Engineer: What is the target?

Analyst: It is the Gsl3083 protein from Gloeobacterales, or possibly one domain of it. The site combines loops with neighbouring helices, and offers aromatic, aliphatic and charged side chains. All the structures here are computed, and every change in binding is a prediction, not a measurement.

Engineer: The target sequence is MNQREFQKRLKALSDAQEGKFGYPFVSLRAIGEAFGLNTEQLTRYIEVEREAGRVVMNPIDEKTEENLPATLPALHLNDPDGTVHAYVSLALKP

The starting design, an 85-residue minibinder, is MSKKEIKKIEKQAKKVIKELEELFEELEKYEIEEEQKFMLLAIKFNVKRIKKKLKTGDTEHLEEDLEDLYVILDSVKNLVKKVKQ

This is the structural model for those sequences.
């Protein structure tokens, strides 16, 4: 799956979530499951979207990460400055 | 970016944060699904981080921070509408 197909599928998933819940943030687990992507594959696609400024991602603090349910695993992403943050969701920018 | 532009964007960001804080308080009145609660915690943490940046004069990513705040604001407004239905 190339990056353009990822963007198209992500848009469709995001629209379905917003239509059902009225809330555009999508869990990273749901994306991986819907697209059949493992953690490494998913991370690479998401890093491209974040670098391009096409998504909003909100980091979680350590306490929140420690208390996450098993159904909402976090991804760790490397920022260009060498810092690492944990994330559970993203939203598409308009 | 000029000092005037920076101050204008800071004022806009502070206004959005104030509105978000009011919406977060409103949301406390309603039951929210567990997965959405954790996503909301992430949103609250990020808003708090941006608020701290404004307080300490960290404007390196100010325009991106404001853009993110507008996306967050729209999302939280829609969530509030949904839970009230």
């Amino acid at each position: 799956m190339n990056q353009r197909e990822f963007q198209k599928r992500l848009k469709a998933l995001s629209d379905a979530q917003e239509g059902k819940f009225g809330y555009p943030f999508v869990s990273l687990r749901a994306i991986g499951e819907a697209f059949g992507l493992n953690t490494e594959q998913l991370t690479r696609y998401i890093e491209v979207e974040r670098e391009a400024g096409r998504v909003v991602m909100n980091p979680i603090d350590e306490k929140t990460e420690e208390n996450l349910p098993a159904t909402l695993p976090a991804l760790h992403l490397n920022d260009p400055d060498g810092t690492v943050h944990a994330y559970v969701s993203l939203a598409l920018k308009p | 970016m000029s000092k005037k532009e920076i101050k204008k964007i800071e004022k806009q960001a502070k206004k959005v944060i104030k509105e978000l804080e009011e919406l977060f308080e409103e949301l406390e009145k309603y039951e929210i699904e567990e997965e959405q609660k954790f996503m909301l915690l992430a949103i609250k943490f990020n808003v708090k981080r941006i608020k701290k940046k404004l307080k300490t004069g960290d404007t390196e990513h100010l325009e991106e921070d404001l853009e993110d705040l507008y996306v967050i604001l729209d999302s939280v407004k829609n969530l509030v509408k949904k839970v009230k239905q």

How do they meet?

Analyst: The binder's helix 2 lies across target F25, N58 to D61, and T64 to L72. Its helix 3 meets target Y23 to F25, V56 and K93.

Engineer: Every replacement is in the binder. What does L41I+F45V do in helix 2?

Analyst: It ranks higher than the start and becomes the incumbent. I41 only grazes target T64, where leucine rested, and valine keeps target I60 but gives up phenylalanine's contacts with P59 and D61. Binder Q36 gains target F21, while F38 and A42 lose target N67 and N58. These contacts don't explain the gain, and neither replacement can be credited alone.

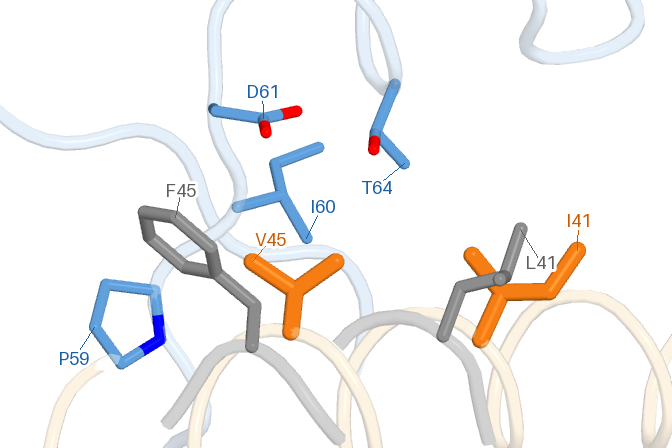
L41I+F45V beside target P59, I60, D61 and T64, with old side chains gray, new ones orange and target residues blue. These views use one predicted model apiece and draw its polar contacts as dashes; the text follows the consensus of the predictions, so the two can differ.

Engineer: With both carried forward, what about A42L in the same helix?

Analyst: That is a large predicted loss. Alanine sits just within reach of target N58, P59, I60 and V88, and with leucine the binder cannot be placed reliably. There is probably too little room for it.

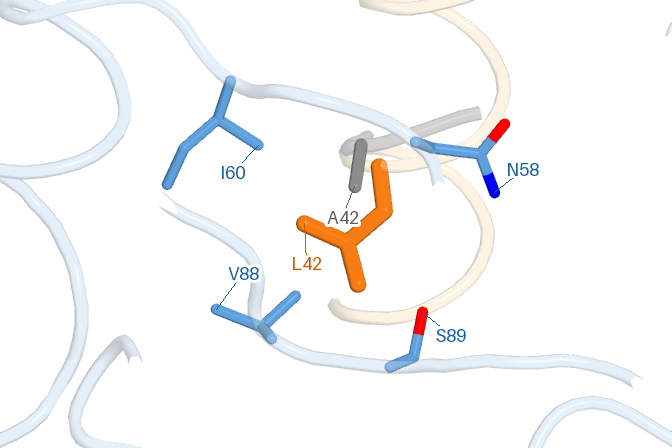
A42L, superimposed on the earlier pose, near target N58, I60, V88 and S89.

Engineer: And I72M, in helix 3?

Analyst: It ranks far lower. Binder I72 rests against target V56, whereas methionine leaves the binding arrangement uncertain. A compact, branched side chain may fit better than a long, flexible one.

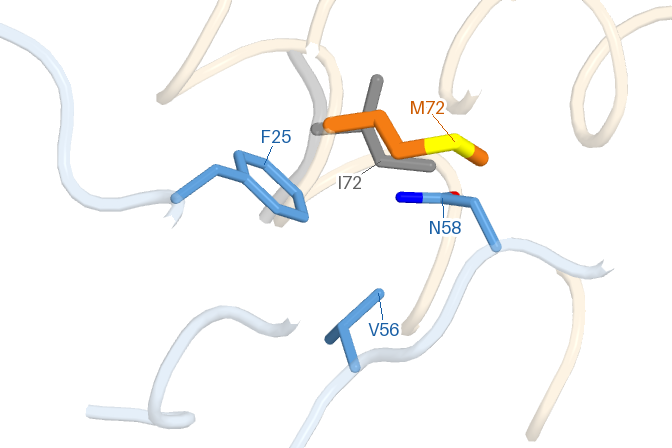
I72M, superimposed on the earlier pose, near target F25, V56 and N58.

Engineer: How does K82E fare, near the end of that helix?

Analyst: It is predicted to impair binding. Lysine skims target G19 to G22, while glutamate settles against F21. Binder E34, F38 and I41 gain contacts, but V45, R49 and I72 lose target I60, P59 and V56, which may be the costlier side of the trade.

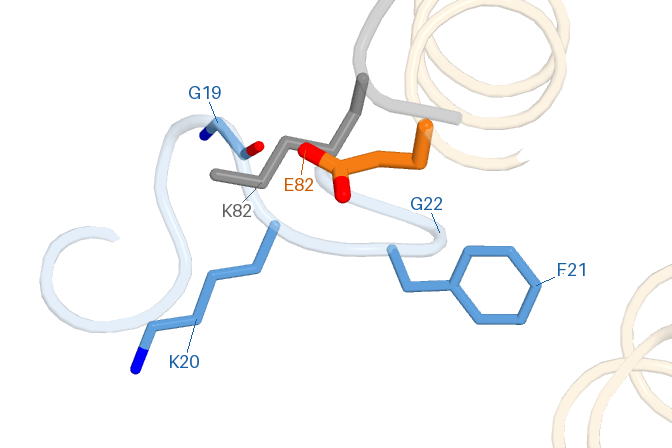
K82E beside target G19, K20, F21 and G22.

Engineer: What about D68E, also in helix 3?

Analyst: This variant ranks much lower. Aspartate touches target V56 and forms a salt bridge with K93, but glutamate yields no dependable model of the complex. The charge is unchanged, so the extra length is the likely problem.

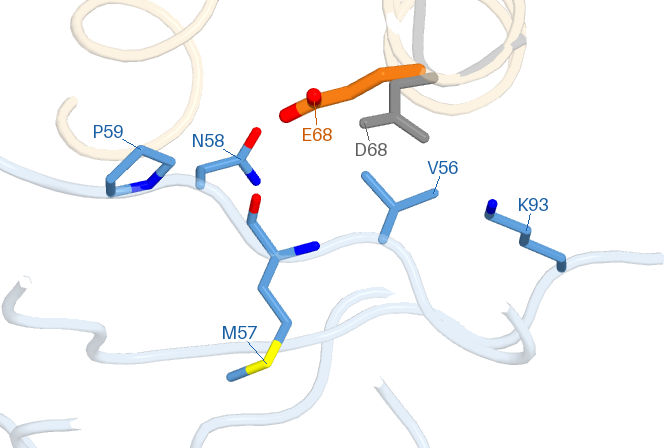
D68E, superimposed on the earlier pose, near target V56 to P59 and K93.

Engineer: And N78P, further along?

Analyst: It gives a predicted loss. Asparagine brushes target E18 and G22, and proline only G22. Binder K82 gains a hydrogen bond to the target K20 backbone, but Q36 and I72 lose target F21 and V56. Proline lacks a backbone NH and may distort the helix.

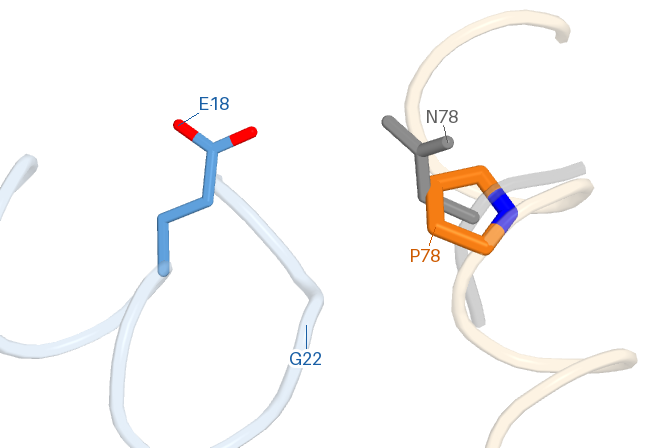
N78P beside target E18 and G22.

Engineer: What happens with Q36N+K82E, in helices 2 and 3?

Analyst: The pair is predicted to impair binding severely. Asparagine keeps glutamine's contact with target F21, and glutamate again meets that ring. Binder I41 gains target T64, while R49 and I72 lose P59 and V56 on the target. K82E alone costs less, suggesting that shortening Q36 adds harm.

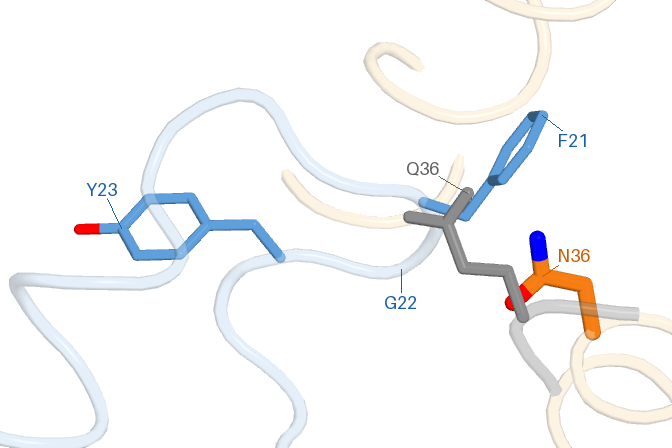
Q36N beside target F21, G22 and Y23.

Engineer: And Q36R+F38M, both in helix 2?

Analyst: That ranks lower. Arginine keeps target F21 and adds Y23, while methionine covers target L68, P69 and L72 as phenylalanine does. The contacts don't account for the loss, and either replacement could be responsible.

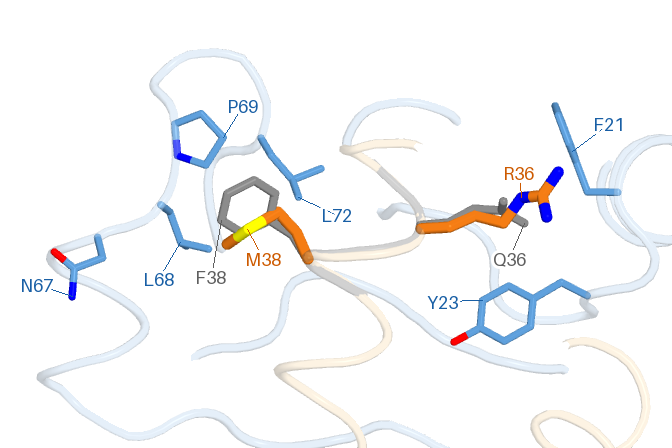
Q36R+F38M with target F21, Y23, N67, L68, P69 and L72.

Engineer: What does the neighbouring M39Y do?

Analyst: It brings a steep predicted loss. Methionine lies along target F25, V26, S27 and S89. Tyrosine keeps only S89, turning toward target L72 and V88, and binder E35 loses its salt bridge with target R29. The rigid ring apparently cannot follow methionine's path.

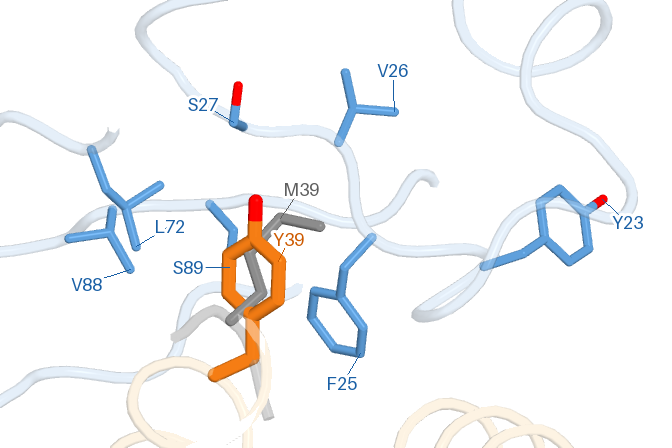
M39Y among target F25, V26, S27, L72, V88 and S89.

Engineer: In helix 3, what about E67M?

Analyst: It ranks below the incumbent. Glutamate lies against target K93 and pairs with its charge, whereas methionine makes no lasting contact with the target. Binder R49 also loses target P59. The missing salt bridge is a plausible cause.

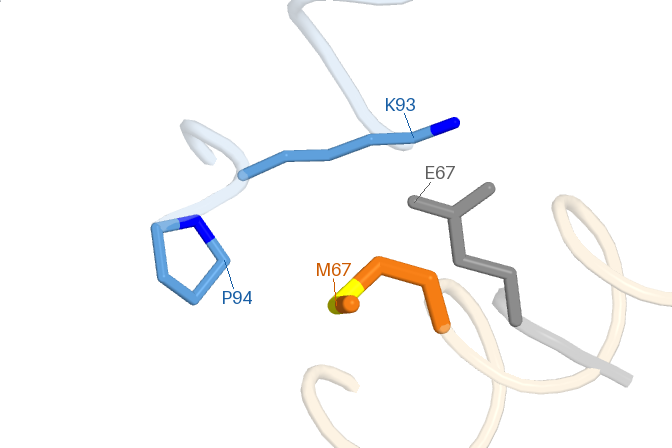
E67M near target K93 and P94.

Engineer: And N46R, in helix 2?

Analyst: The predicted loss is large. Asparagine hydrogen-bonds to target N58 and nestles against it and P59. With arginine the binder's placement is uncertain, perhaps because the long, charged side chain cannot reproduce that close fit.

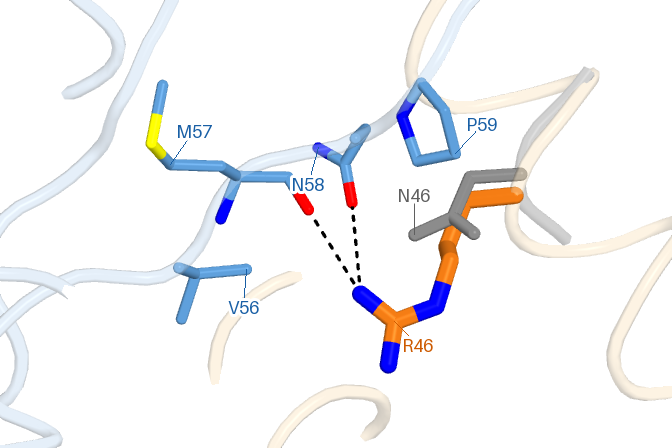
N46R near target V56, M57, N58 and P59.

Engineer: What about V45A, next to it?

Analyst: It ranks far lower. Valine sits against target I60, but alanine only skims P59, and binder I72 loses target V56. Since both phenylalanine and valine reach I60, alanine seems too small for this hydrophobic contact.

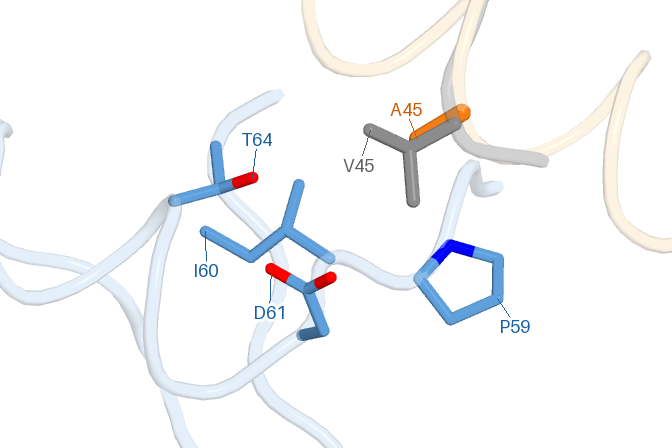
V45A beside target P59, I60, D61 and T64.

Engineer: How does F38W do, in the same helix?

Analyst: It is predicted to improve binding and becomes the incumbent. Tryptophan retains phenylalanine's contacts with target L68, P69 and L72 and extends to T64 and N67. Binder V45 also reaches target D61. The larger ring system probably covers this broad patch more fully.

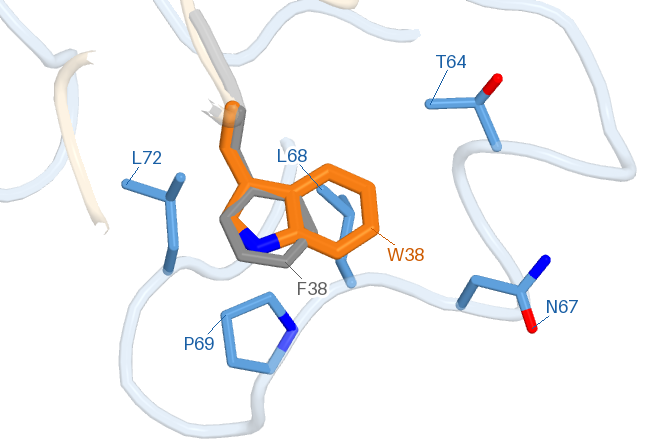
F38W with target T64, N67, L68, P69 and L72.

Engineer: With W38 carried forward, what about E67V+L79F in helix 3?

Analyst: That ranks much lower. Valine gives up the salt bridge with target K93 and finds no stable partner. Phenylalanine meets target Y23 as leucine does, but the hydrogen bond involving backbone between binder Q36 and Y23 disappears. Losing the charge pair echoes E67M, though L79F may contribute.

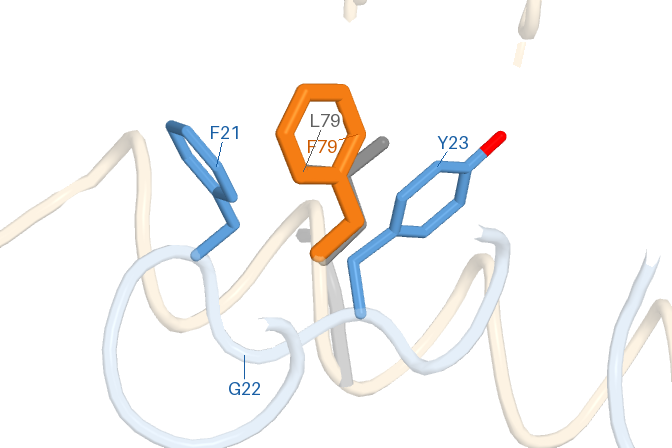
L79F beside target F21, G22 and Y23.

Engineer: And I72L+N78S, in that helix too?

Analyst: They give a large predicted loss. In the incumbent, isoleucine meets target V56 and asparagine brushes E18 and G22, but the variant cannot be positioned with confidence. As with I72M, the shape at binder position 72 may matter, although serine's effect isn't separated.

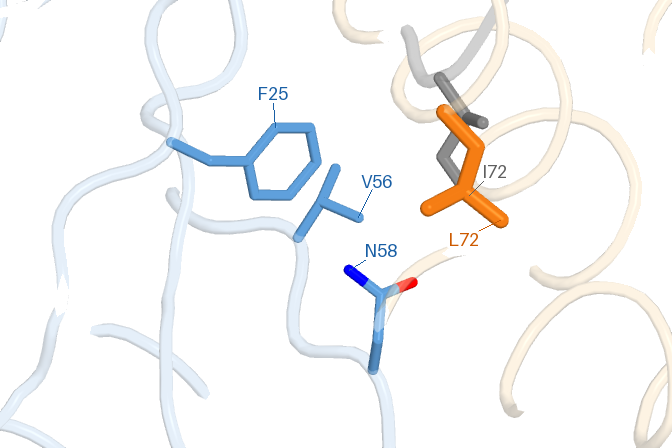
I72L, superimposed on the earlier pose, near target F25, V56 and N58.

Engineer: What does E67D+I72Y do there?

Analyst: It is predicted to impair binding greatly. No reliable arrangement emerges to show whether the contacts with target K93 and V56 survive. Aspartate may fall short of the lysine, or tyrosine may crowd the valine.

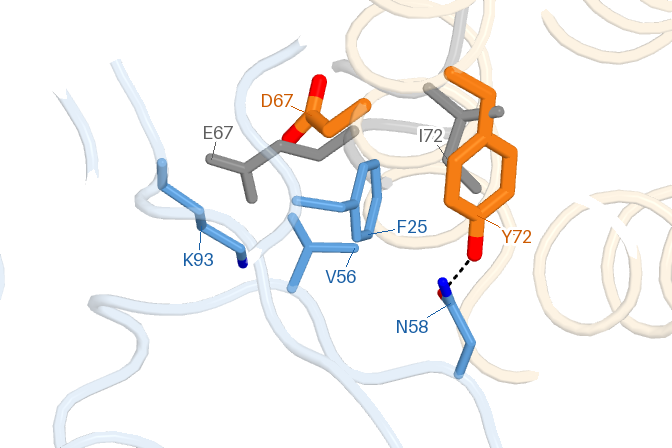
E67D+I72Y near target F25, V56, N58 and K93.

Engineer: And E35R, early in helix 2?

Analyst: It ranks far lower. Glutamate hydrogen-bonds to target S27, touches target L72 and forms a salt bridge with R29. Arginine holds no persistent contact, and the binder sits differently. Repulsion from R29 is a likely reason.

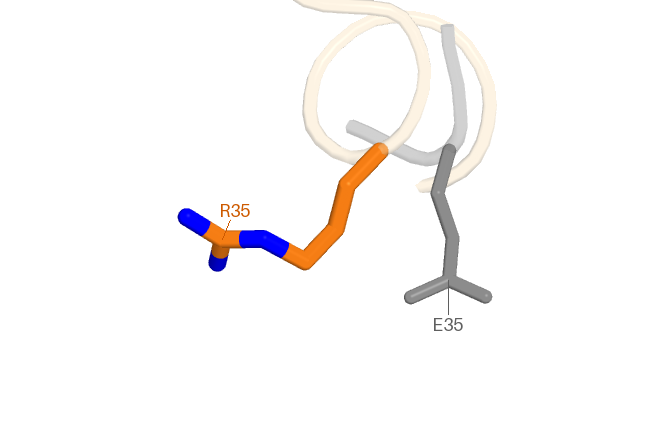
E35R with the two binders superimposed and no target residue close enough to draw.

Engineer: What about W38Y+M39K, in the same helix?

Analyst: The result is a heavy predicted loss. The binder adopts a different pose, with tyrosine making none of tryptophan's contacts. Lysine leaves methionine's place along target F25 to S27, pairing with target E18 and touching G22. That new salt bridge apparently cannot compensate for the lost hydrophobic packing, though the two replacements' shares are unknown.

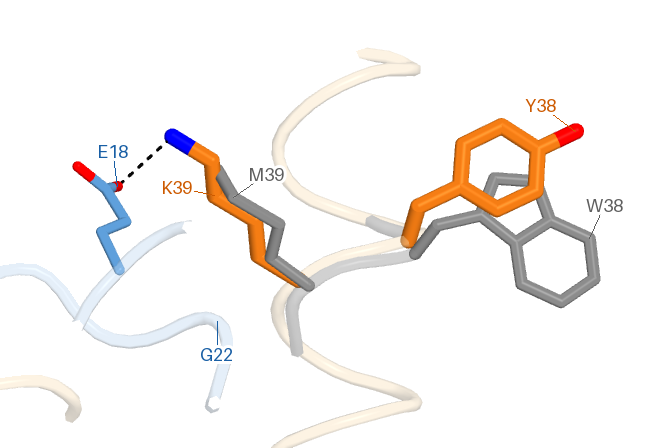
W38Y+M39K with the two binders superimposed, near target E18 and G22.

Engineer: Which design is best overall?

Analyst: The one carrying L41I+F45V+F38W, which ranks far higher than the start and has a confidently predicted interface.

Its sequence is MSKKEIKKIEKQAKKVIKELEELFEELEKYEIEEEQKWMLIAIKVNVKRIKKKLKTGDTEHLEEDLEDLYVILDSVKNLVKKVKQ

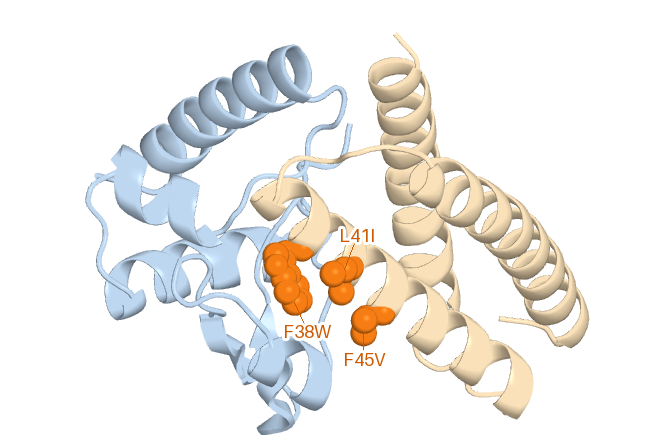
The final complex, with the target pale blue, the binder pale orange and side chains that differ from the start as orange spheres.

Engineer: So what does this target want from a binder?

Analyst: In binder helix 2, the predictions favor a broad aromatic, W38, over target T64, N67, L68, P69 and L72, and flexible M39 along target F25 to S27. They favor small A42, a hydrophobe larger than alanine at 45 against target I60, and N46 bonding to target N58. Less certainly, they favor keeping Q36 beside target F21 and Y23.

Acidic side chains suit the target's positive charges, with binder E35 facing R29, and E67 and short D68 facing K93. Helix 3 also does best with I72 against target V56.

The predictions argue against extra bulk at binder positions 39, 42, 46 and 68, removing or reversing those acidic charges, glutamate at 82 and proline at 78. New contacts alone do not ensure a predicted gain, especially when established ones are lost.